The site on this target, an SCP domain-containing protein from Lophotrochozoa, mixes aromatic side chains with serines, amides and charged groups. A binder has to cover greasy surface without stranding the polar groups beside it, which must give up water when the proteins meet. All structures and effects on binding below are a model's educated guesses, and none has been measured.

Target: MGCCYSQIFKSKDLSAFAQKWAEHLAASNSFQHSDCMHKGDRLGENIACKWSSSGGDYSGKEACDQWYSEISKHDFKNEPRATGTGHFTQMVWKGSKEIGVGKAKTSGGKVIVVASYRPAGNLVGSYKENVNPPK

Starting minibinder, for which the model finds no reliable docking position: EEESEEEMKKEIKELKEMLKKDFGVPESDLKELGDNFLASMLRDMKESEFGNLREFMKLKLKKENGNWTYVRQ

This is the structural model for those sequences.
């Protein structure tokens, strides 16, 4: 299992969407999902934020590692009733074909990372088909 | 009205005081973080169903190489 889960491709228009949202969160000093609508399509969305008093960076890889770490809590046998592993399931969602990534920094030492996915993952009733257990 | 603006301001003030006294976070760092981000930390605690702010911050706020870090997703 490498950096590229399934057949997901980087998309420049999704990256522009994700970047615009990351910049919005940085400028408003807030942390919330976008409306997840782009050109008539509903997007999946993962967001993460790191603050450090040193003003250090927060890479896309670090954000992905944080999202992926939910795998240890995910129940692969049953349809999820709670959203405690939704970042992980979106990352590995077989049905998502495109990804875009954006990142913004604030002057206060925060770094915000946004990933947008198309088609959206985490569809109720479809988890077993789209999220495989590890080998 | 579950939470008023005044209640949120009081909660932010209490969070700042705890971060200074109990975690040693400098006032300058708290000022750079800003009230909106501090409010988001409080929302993170409430969404995580923690009932104790101190214990929540012990879990979430890490000291690494002399610097404080906080990660949310």
């Amino acid at each position: 299992m490498g950096c590229c889960y399934s057949q997901i491709f980087k998309s420049k228009d999704l990256s522009a969407f994700a970047q615009k949202w990351a910049e919005h969160l940085a400028a408003s000093n807030s942390f919330q999902h976008s409306d997840c609508m782009h050109k008539g399509d509903r997007l999946g969305e993962n967001i993460a934020c790191k603050w450090s008093s040193s003003g250090g960076d927060y890479s896309g890889k670090e954000a992905c590692d944080q999202w992926y770490s939910e795998i240890s809590k995910h129940d692969f046998k049953n349809e999820p009733r709670a959203t405690g592993t939704g970042h992980f399931t979106q990352m590995v969602w077989k049905g998502s074909k495109e990804i875009g990534v954006g990142k913004a920094k604030t002057s206060g030492g925060k770094v915000i990372v946004v990933a947008s996915y198309r088609p959206a993952g985490n569809l109720v009733g479809s988890y077993k088909e789209n999220v495989n257990p590890p080998k | 009205e579950e939470e008023s603006e005044e209640e949120m301001k009081k909660e932010i003030k209490e969070l700042k005081e705890m971060l200074k006294k109990d975690f040693g976070v400098p006032e300058s760092d708290l000022k750079e973080l800003g009230d909106n981000f501090l409010a988001s930390m409080l929302r993170d605690m409430k969404e995580s169903e923690f009932g104790n702010l101190r214990e929540f911050m012990k879990l979430k706020l890490k000291k690494e190489n002399g610097n404080w870090t906080y990660v949310r997703q």

Substitutions are always in the binder, and each candidate is built on the running best.

## Candidate 1

Val25→Trp enlarges a loop residue, and Thr69→Lys puts a charge on the binder's second strand. Neither original residue has an assignable contact. The variant shows poorer predicted binding and is dropped. It still has no reliable pose, so contacts cannot explain the decline.

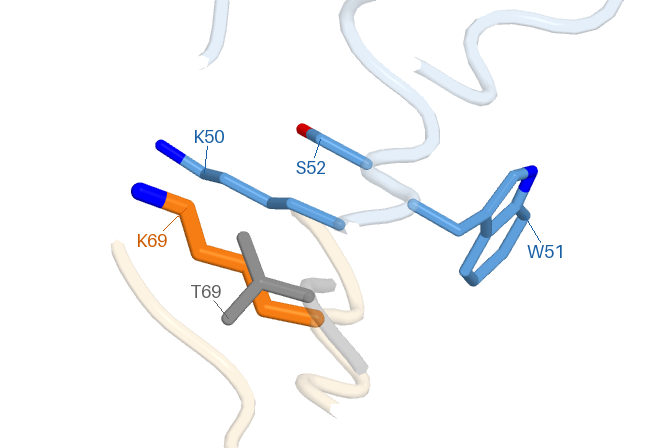
Thr69→Lys near the target's Lys50, Trp51 and Ser52, with the old side chain gray, the new one orange and target residues blue. Dashes in these pictures mark polar contacts in a single prediction; the discussion ignores those that don't recur across predictions.

## Candidate 2

Gln73→Asn shortens the binder's last residue, which has no known partner so far. This yields a binder predicted to grip about as firmly as the running best, and it is not kept. Asn73 does settle against the target's His87, with backbone hydrogen bonding to His33 and His87, but this brings no clear advantage.

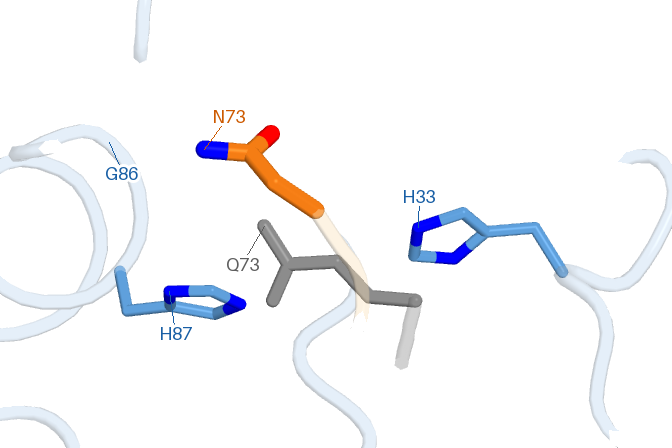
Gln73→Asn with the target's His33, Gly86 and His87, the old binder overlaid on the new pose.

## Candidate 3

Phe37→Val removes a ring from the third helix, and Arg72→Glu reverses a charge on the second strand. Neither old residue has defined contacts. Given this pair, the model expects diminished binding, so the starting design stays. The pose remains uncertain, and neither substitution can be singled out.

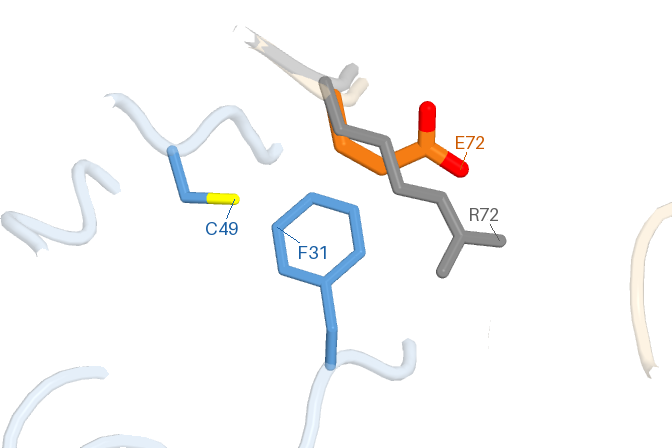
Arg72→Glu beside the target's Phe31 and Cys49.

## Candidate 4

Glu32→Leu in the second helix and Arg72→Phe replace charged residues, both without established partners, with hydrophobic ones. The variant shows essentially unchanged predicted binding and is set aside. Extra greasy surface at these positions is not enough to produce a settled pose.

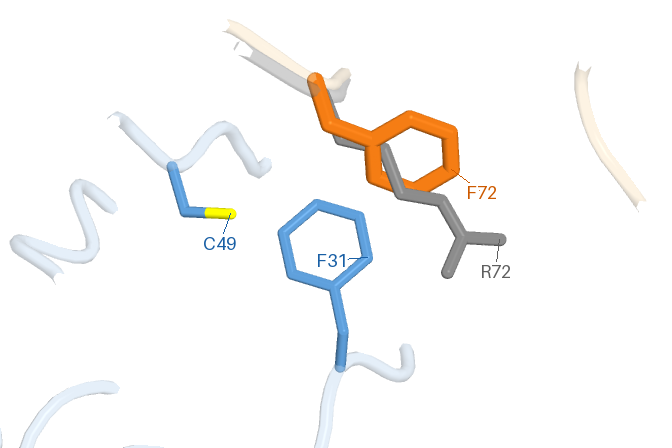
Arg72→Phe beside the target's Phe31 and Cys49.

## Candidate 5

Asp29→Leu removes a charge from the second helix, and Arg72→Ser puts a small residue on the strand. Again, the old residues have no assignable contacts. The pair yields a binder predicted to grip far more firmly, and it becomes the running best.

Leu29 rests against the target's Ser53, while Ser72 forms a backbone-to-backbone hydrogen bond with the target's Cys49, as paired β-strands do. A small side chain may let the strands approach more closely than Arg, Glu or Phe would. Leucine is also cheaper to bury than aspartate, so either substitution, or both, could be responsible.

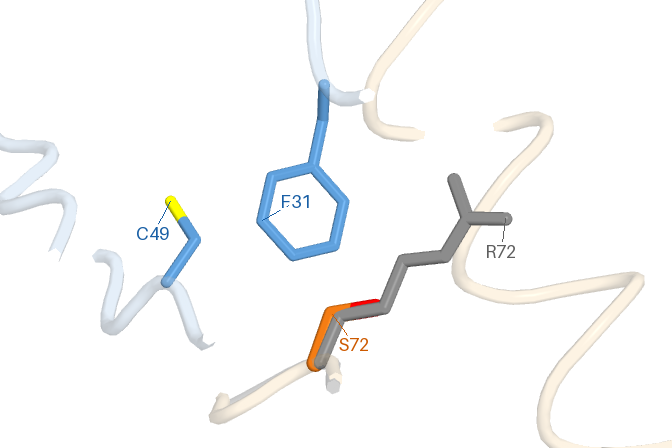
Arg72→Ser beside the target's Phe31 and Cys49.

## Candidate 6

Lys60→Arg changes a fourth-helix residue that only grazes the target's Gln66. Gln73→Glu changes one that now nestles among the target's Ala48, Gln66, Trp67 and His87 and hydrogen-bonds to Gln66 and Glu70. Given these substitutions, the model expects greatly diminished binding, and both are discarded.

Arg60 stays peripheral, and Glu73 trades the old contacts for a backbone hydrogen bond to the target's His33. The pose shifts, bringing some new helix contacts but separating the binder's Trp68 from the target's Ser53. A plausible cause is that glutamate lacks the amide's hydrogen-bond donor and repels the target's Glu70, though it is not tested alone.

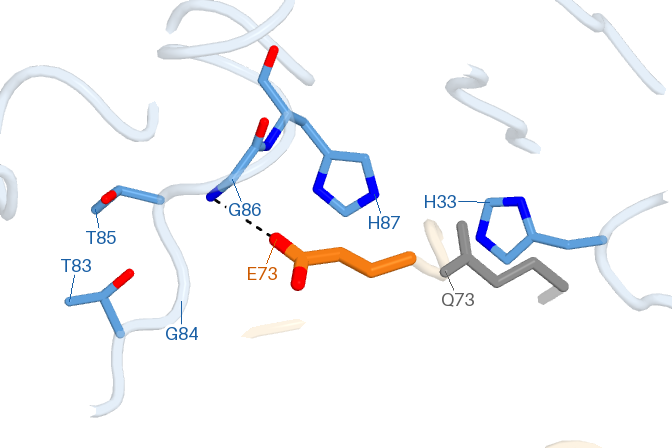
Gln73→Glu with the target's His33, Thr83 and His87, the old binder overlaid on the new pose.

## Candidate 7

Trp68→Leu shrinks a strand residue that lies against the target's Trp51 and bonds through the backbone to Ser53. Gln73→Tyr replaces the amide that bonds to the target's Gln66 and Glu70. The variant shows poorer predicted binding and is not kept.

Leu68 preserves the old contacts. Tyr73 occupies the same pocket but without the hydrogen bonds, suggesting that filling the space is not sufficient. The binder's Leu29, Leu33 and Val71 also lose contacts, and the smaller side chain at 68 may share the blame.

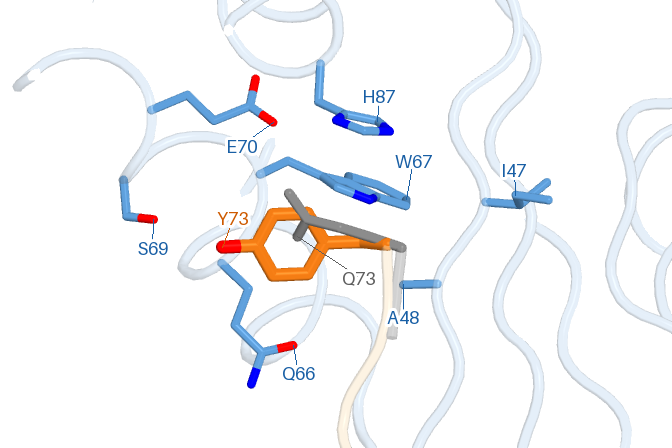
Gln73→Tyr among the target's Ala48, Gln66, Trp67, Glu70 and His87.

## Candidate 8

Trp68→Thr removes the ring that meets the target's Trp51. Val71→Thr adds polarity to a residue touching the target's Lys50, Tyr58 and Gln66. This yields a binder expected to grip less firmly, so the running best stands.

Thr68 keeps the backbone bonding and still reaches Trp51, but Thr71 retains only Lys50. New contacts elsewhere do not compensate. Threonine is nearly valine's shape, so its hydroxyl may be unwelcome here, although lost bulk at 68 could matter too.

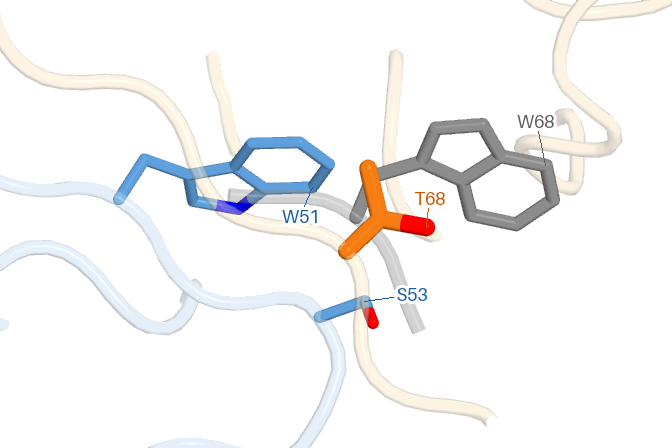
Trp68→Thr beside the target's Trp51 and Ser53.

## Candidate 9

Asn65→Glu adds a charge to a loop residue with no lasting target contact. Given this substitution, the model expects improved binding, and it is carried forward.

Glu65 does not engage the target either, but the nearby binder residue Asn67 gains hydrogen bonds to the target's Ser52 and the backbone of Ser53 and Ser54. The benefit looks indirect, perhaps through a loop shape that presents Asn67 better.

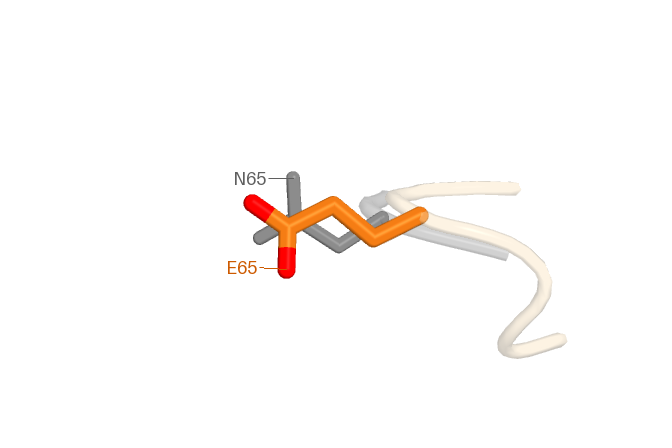
Asn65→Glu, with no target residue near enough to draw.

## Candidate 10

Asn36→Leu and Arg43→Ile both alter the third helix. Asn36 sits against the target's Ser30 and hydrogen-bonds to the backbone of Phe31, while Arg43 only brushes Phe31. The variant shows much poorer predicted binding and is dropped.

Leu36 merely skims the target's Ser28 and Asn29, and Ile43 has no steady partner. Leucine's side chain cannot satisfy a backbone polar group, which is the likelier explanation, though the two substitutions are not separated.

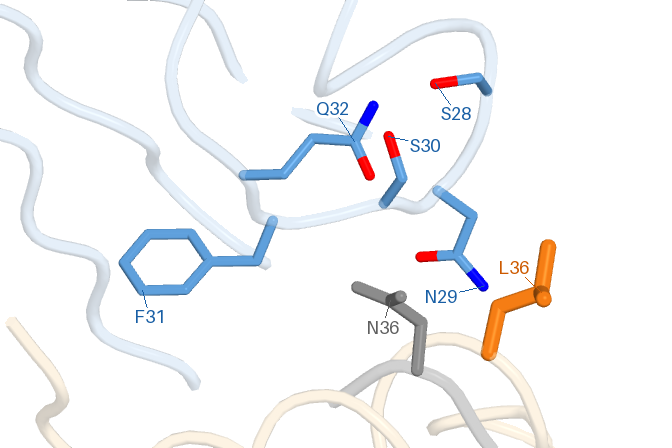
Asn36→Leu along the target's Ser28, Asn29, Ser30, Phe31 and Gln32.

## Candidate 11

Tyr70→Arg and Val71→Tyr change neighbors on the second strand. Tyr70 pairs its backbone with the target's Trp51, and Val71 touches the target's Lys50 and Gln66. The result is a binder predicted to grip far less firmly, and it is discarded.

The model can no longer place the binder reliably. Tyrosine may be too large for valine's space, or arginine may unsettle the strand.

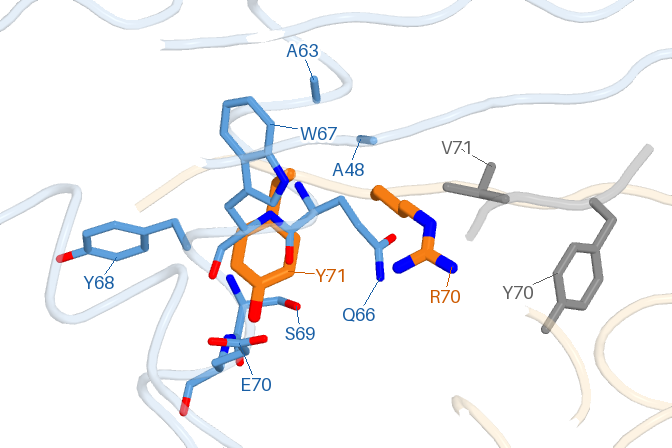
Val71→Tyr and Tyr70→Arg overlaid on the earlier design's pose, near the target's Ala48, Gln66, Trp67 and Glu70.

## Candidate 12

Ser28→Pro in the second helix and Leu59→Glu in the fourth replace residues with no steady target contact. Given the pair, the model expects improved binding, and both join the running best.

Neither new residue has a steady contact, so the interface does not explain the gain. Proline can stabilize the start of a helix and glutamate suits exposed surface, but these are only possibilities.

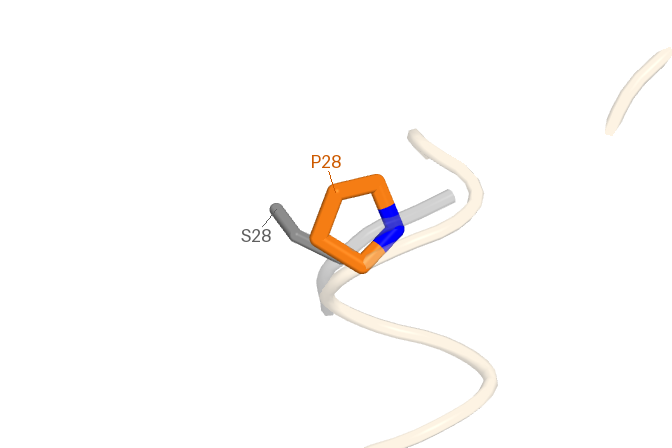
Ser28→Pro, with no target residue near enough to draw.

## Candidate 13

Leu33→Tyr enlarges a residue that presses on the target's Trp51 and has a backbone hydrogen bond with Lys110. The variant shows much poorer predicted binding and is not kept.

Tyr33 lies against Lys110 and leaves Trp51. The binder's Asn36 and Asn67 also lose their hydrogen bonds to the target's backbone. The ring probably fails to fit leucine's space and nudges the wider interface out of alignment.

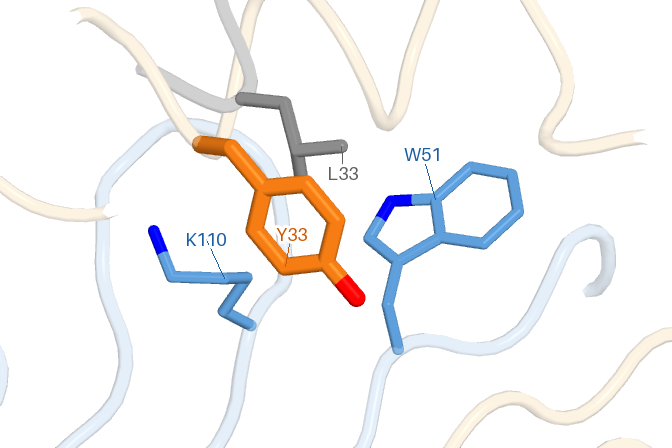
Leu33→Tyr with the target's Trp51 and Lys110.

## Candidate 14

Leu29→Glu charges a residue now resting on the target's Trp51 and Ser53. Glu32→Ala trims one that touches the target's Gly108 and has a backbone hydrogen bond with the target's Asn29. This yields a binder expected to grip less firmly, and neither is retained.

Ala32 keeps the backbone bond but loses Gly108. Glu29 hardly reaches its partners, and the binder's Asn67 loses hydrogen bonds to the target's Ser52, Ser53 and Ser54. Either substitution could contribute.

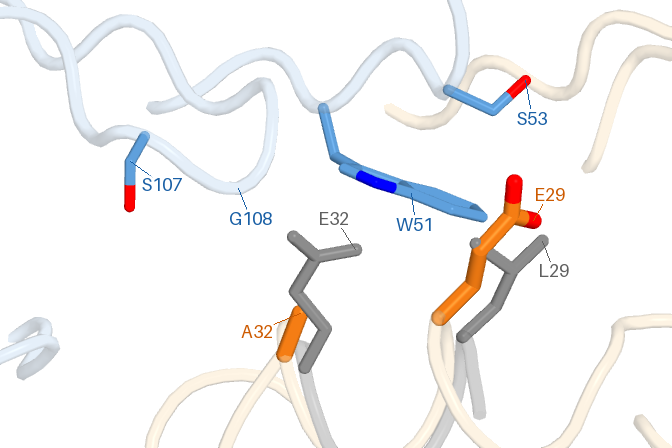
Glu32→Ala and Leu29→Glu near the target's Trp51, Ser53, Ser107 and Gly108.

## Candidate 15

Leu29→Glu now comes alone, replacing the leucine on the target's Trp51 and Ser53. Given this substitution, the model expects diminished binding, so leucine stays.

Glu29 still meets Trp51 but loses Ser53, while the binder's Glu32 and Asn67 also give up contacts. This substitution is thus enough for a decline like the previous one. A carboxylate is probably a poor cover for an indole ring, which also fits the gain that accompanied replacing Asp29.

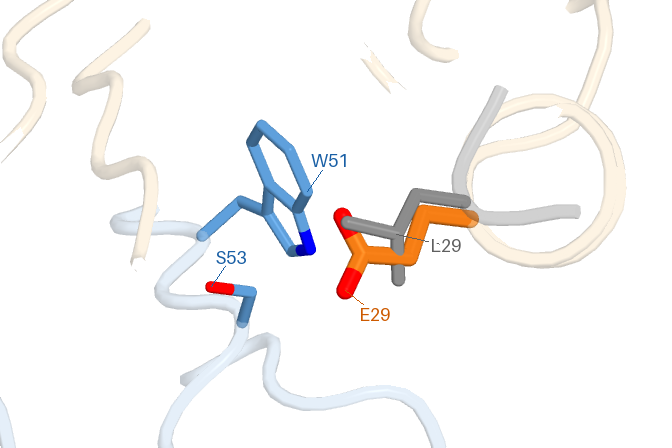
Leu29→Glu with the target's Trp51 and Ser53.

## Candidate 16

Ser40→Asp charges a small third-helix residue lying against the target's Phe31. The variant shows much poorer predicted binding and is dropped.

Asp40 only grazes the ring. The binder's Asn36 gains a bond to the backbone of the target's Asn29 but loses Ser30, and the binder's Leu29 and Glu32 lose contacts too. Aspartate likely resists shedding water beside an aromatic ring, disturbing both helices.

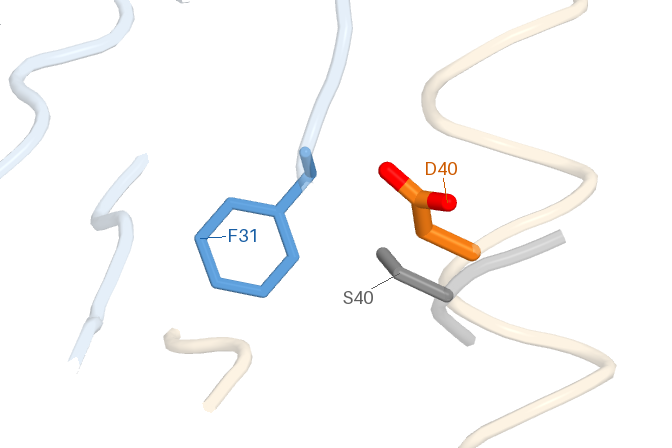
Ser40→Asp beside the target's Phe31.

## Candidate 17

Leu29→Glu, at the contact with the target's Trp51 and Ser53, is paired with Gln73→Asn. Gln73 currently fills its pocket and hydrogen-bonds to the target's Gln66, Glu70 and His87. The pair yields a binder predicted to grip far less firmly, and it is discarded.

Glu29 sits loosely, and the binder's Asn67 again loses hydrogen bonds. Asn73 touches only the target's Trp67 and His87, with no hydrogen bonding. The drop exceeds that for Leu29→Glu alone, suggesting that the shorter amide cannot reach its partners. It was probably harmless in candidate 2 because there was no settled interface to lose.

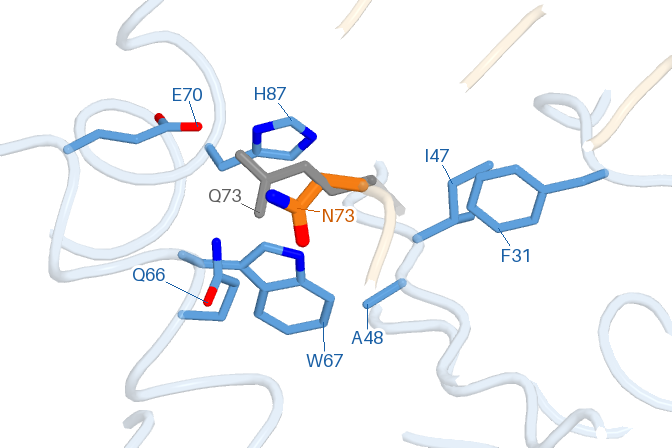
Gln73→Asn among the target's Ala48, Gln66, Trp67, Glu70 and His87.

## What the predictions favor

The best design overall is candidate 12, carrying Ser28→Pro, Asp29→Leu, Leu59→Glu, Asn65→Glu and Arg72→Ser. Its interface is modelled with confidence, and its predicted binding is far better than the starting design's.

Final sequence: EEESEEEMKKEIKELKEMLKKDFGVPEPLLKELGDNFLASMLRDMKESEFGNLREFMKEKLKKEEGNWTYVSQ

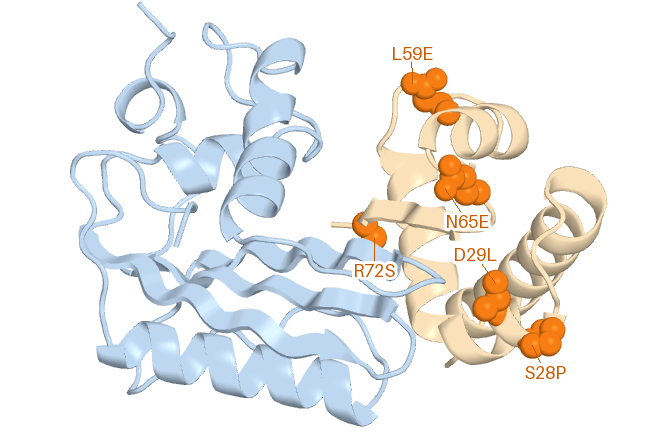
The final complex, with the target pale blue, the binder pale orange and side chains that differ from the start as orange spheres.

The predictions favor a binder strand whose residues 68, 70 and 72 pair through the backbone with the target's Ser53, Trp51 and Cys49. Along it, they favor a small serine at 72, a compact nonpolar valine at 71 and, less certainly, tryptophan at 68. At its ends, the binder's Asn67 bonds to the target's serine loop, and Gln73 offers a neutral amide long enough to reach the target's Gln66, Glu70 and His87.

On the helices, the favored arrangement covers the target's Trp51 with leucines at 29 and 33, joined by Phe37. The target's Phe31 takes a hydrogen-bonding amide at binder position 36 and a small, uncharged residue at 40. Substitutions away from the interface can also improve predicted binding.

The clearest things to avoid are acidic side chains at 29 or 40 and a bulky ring at 33. Paired substitutions also argue against leucine at 36, polarity or bulk at 71, and replacing Gln73 with a charged, aromatic or shorter side chain.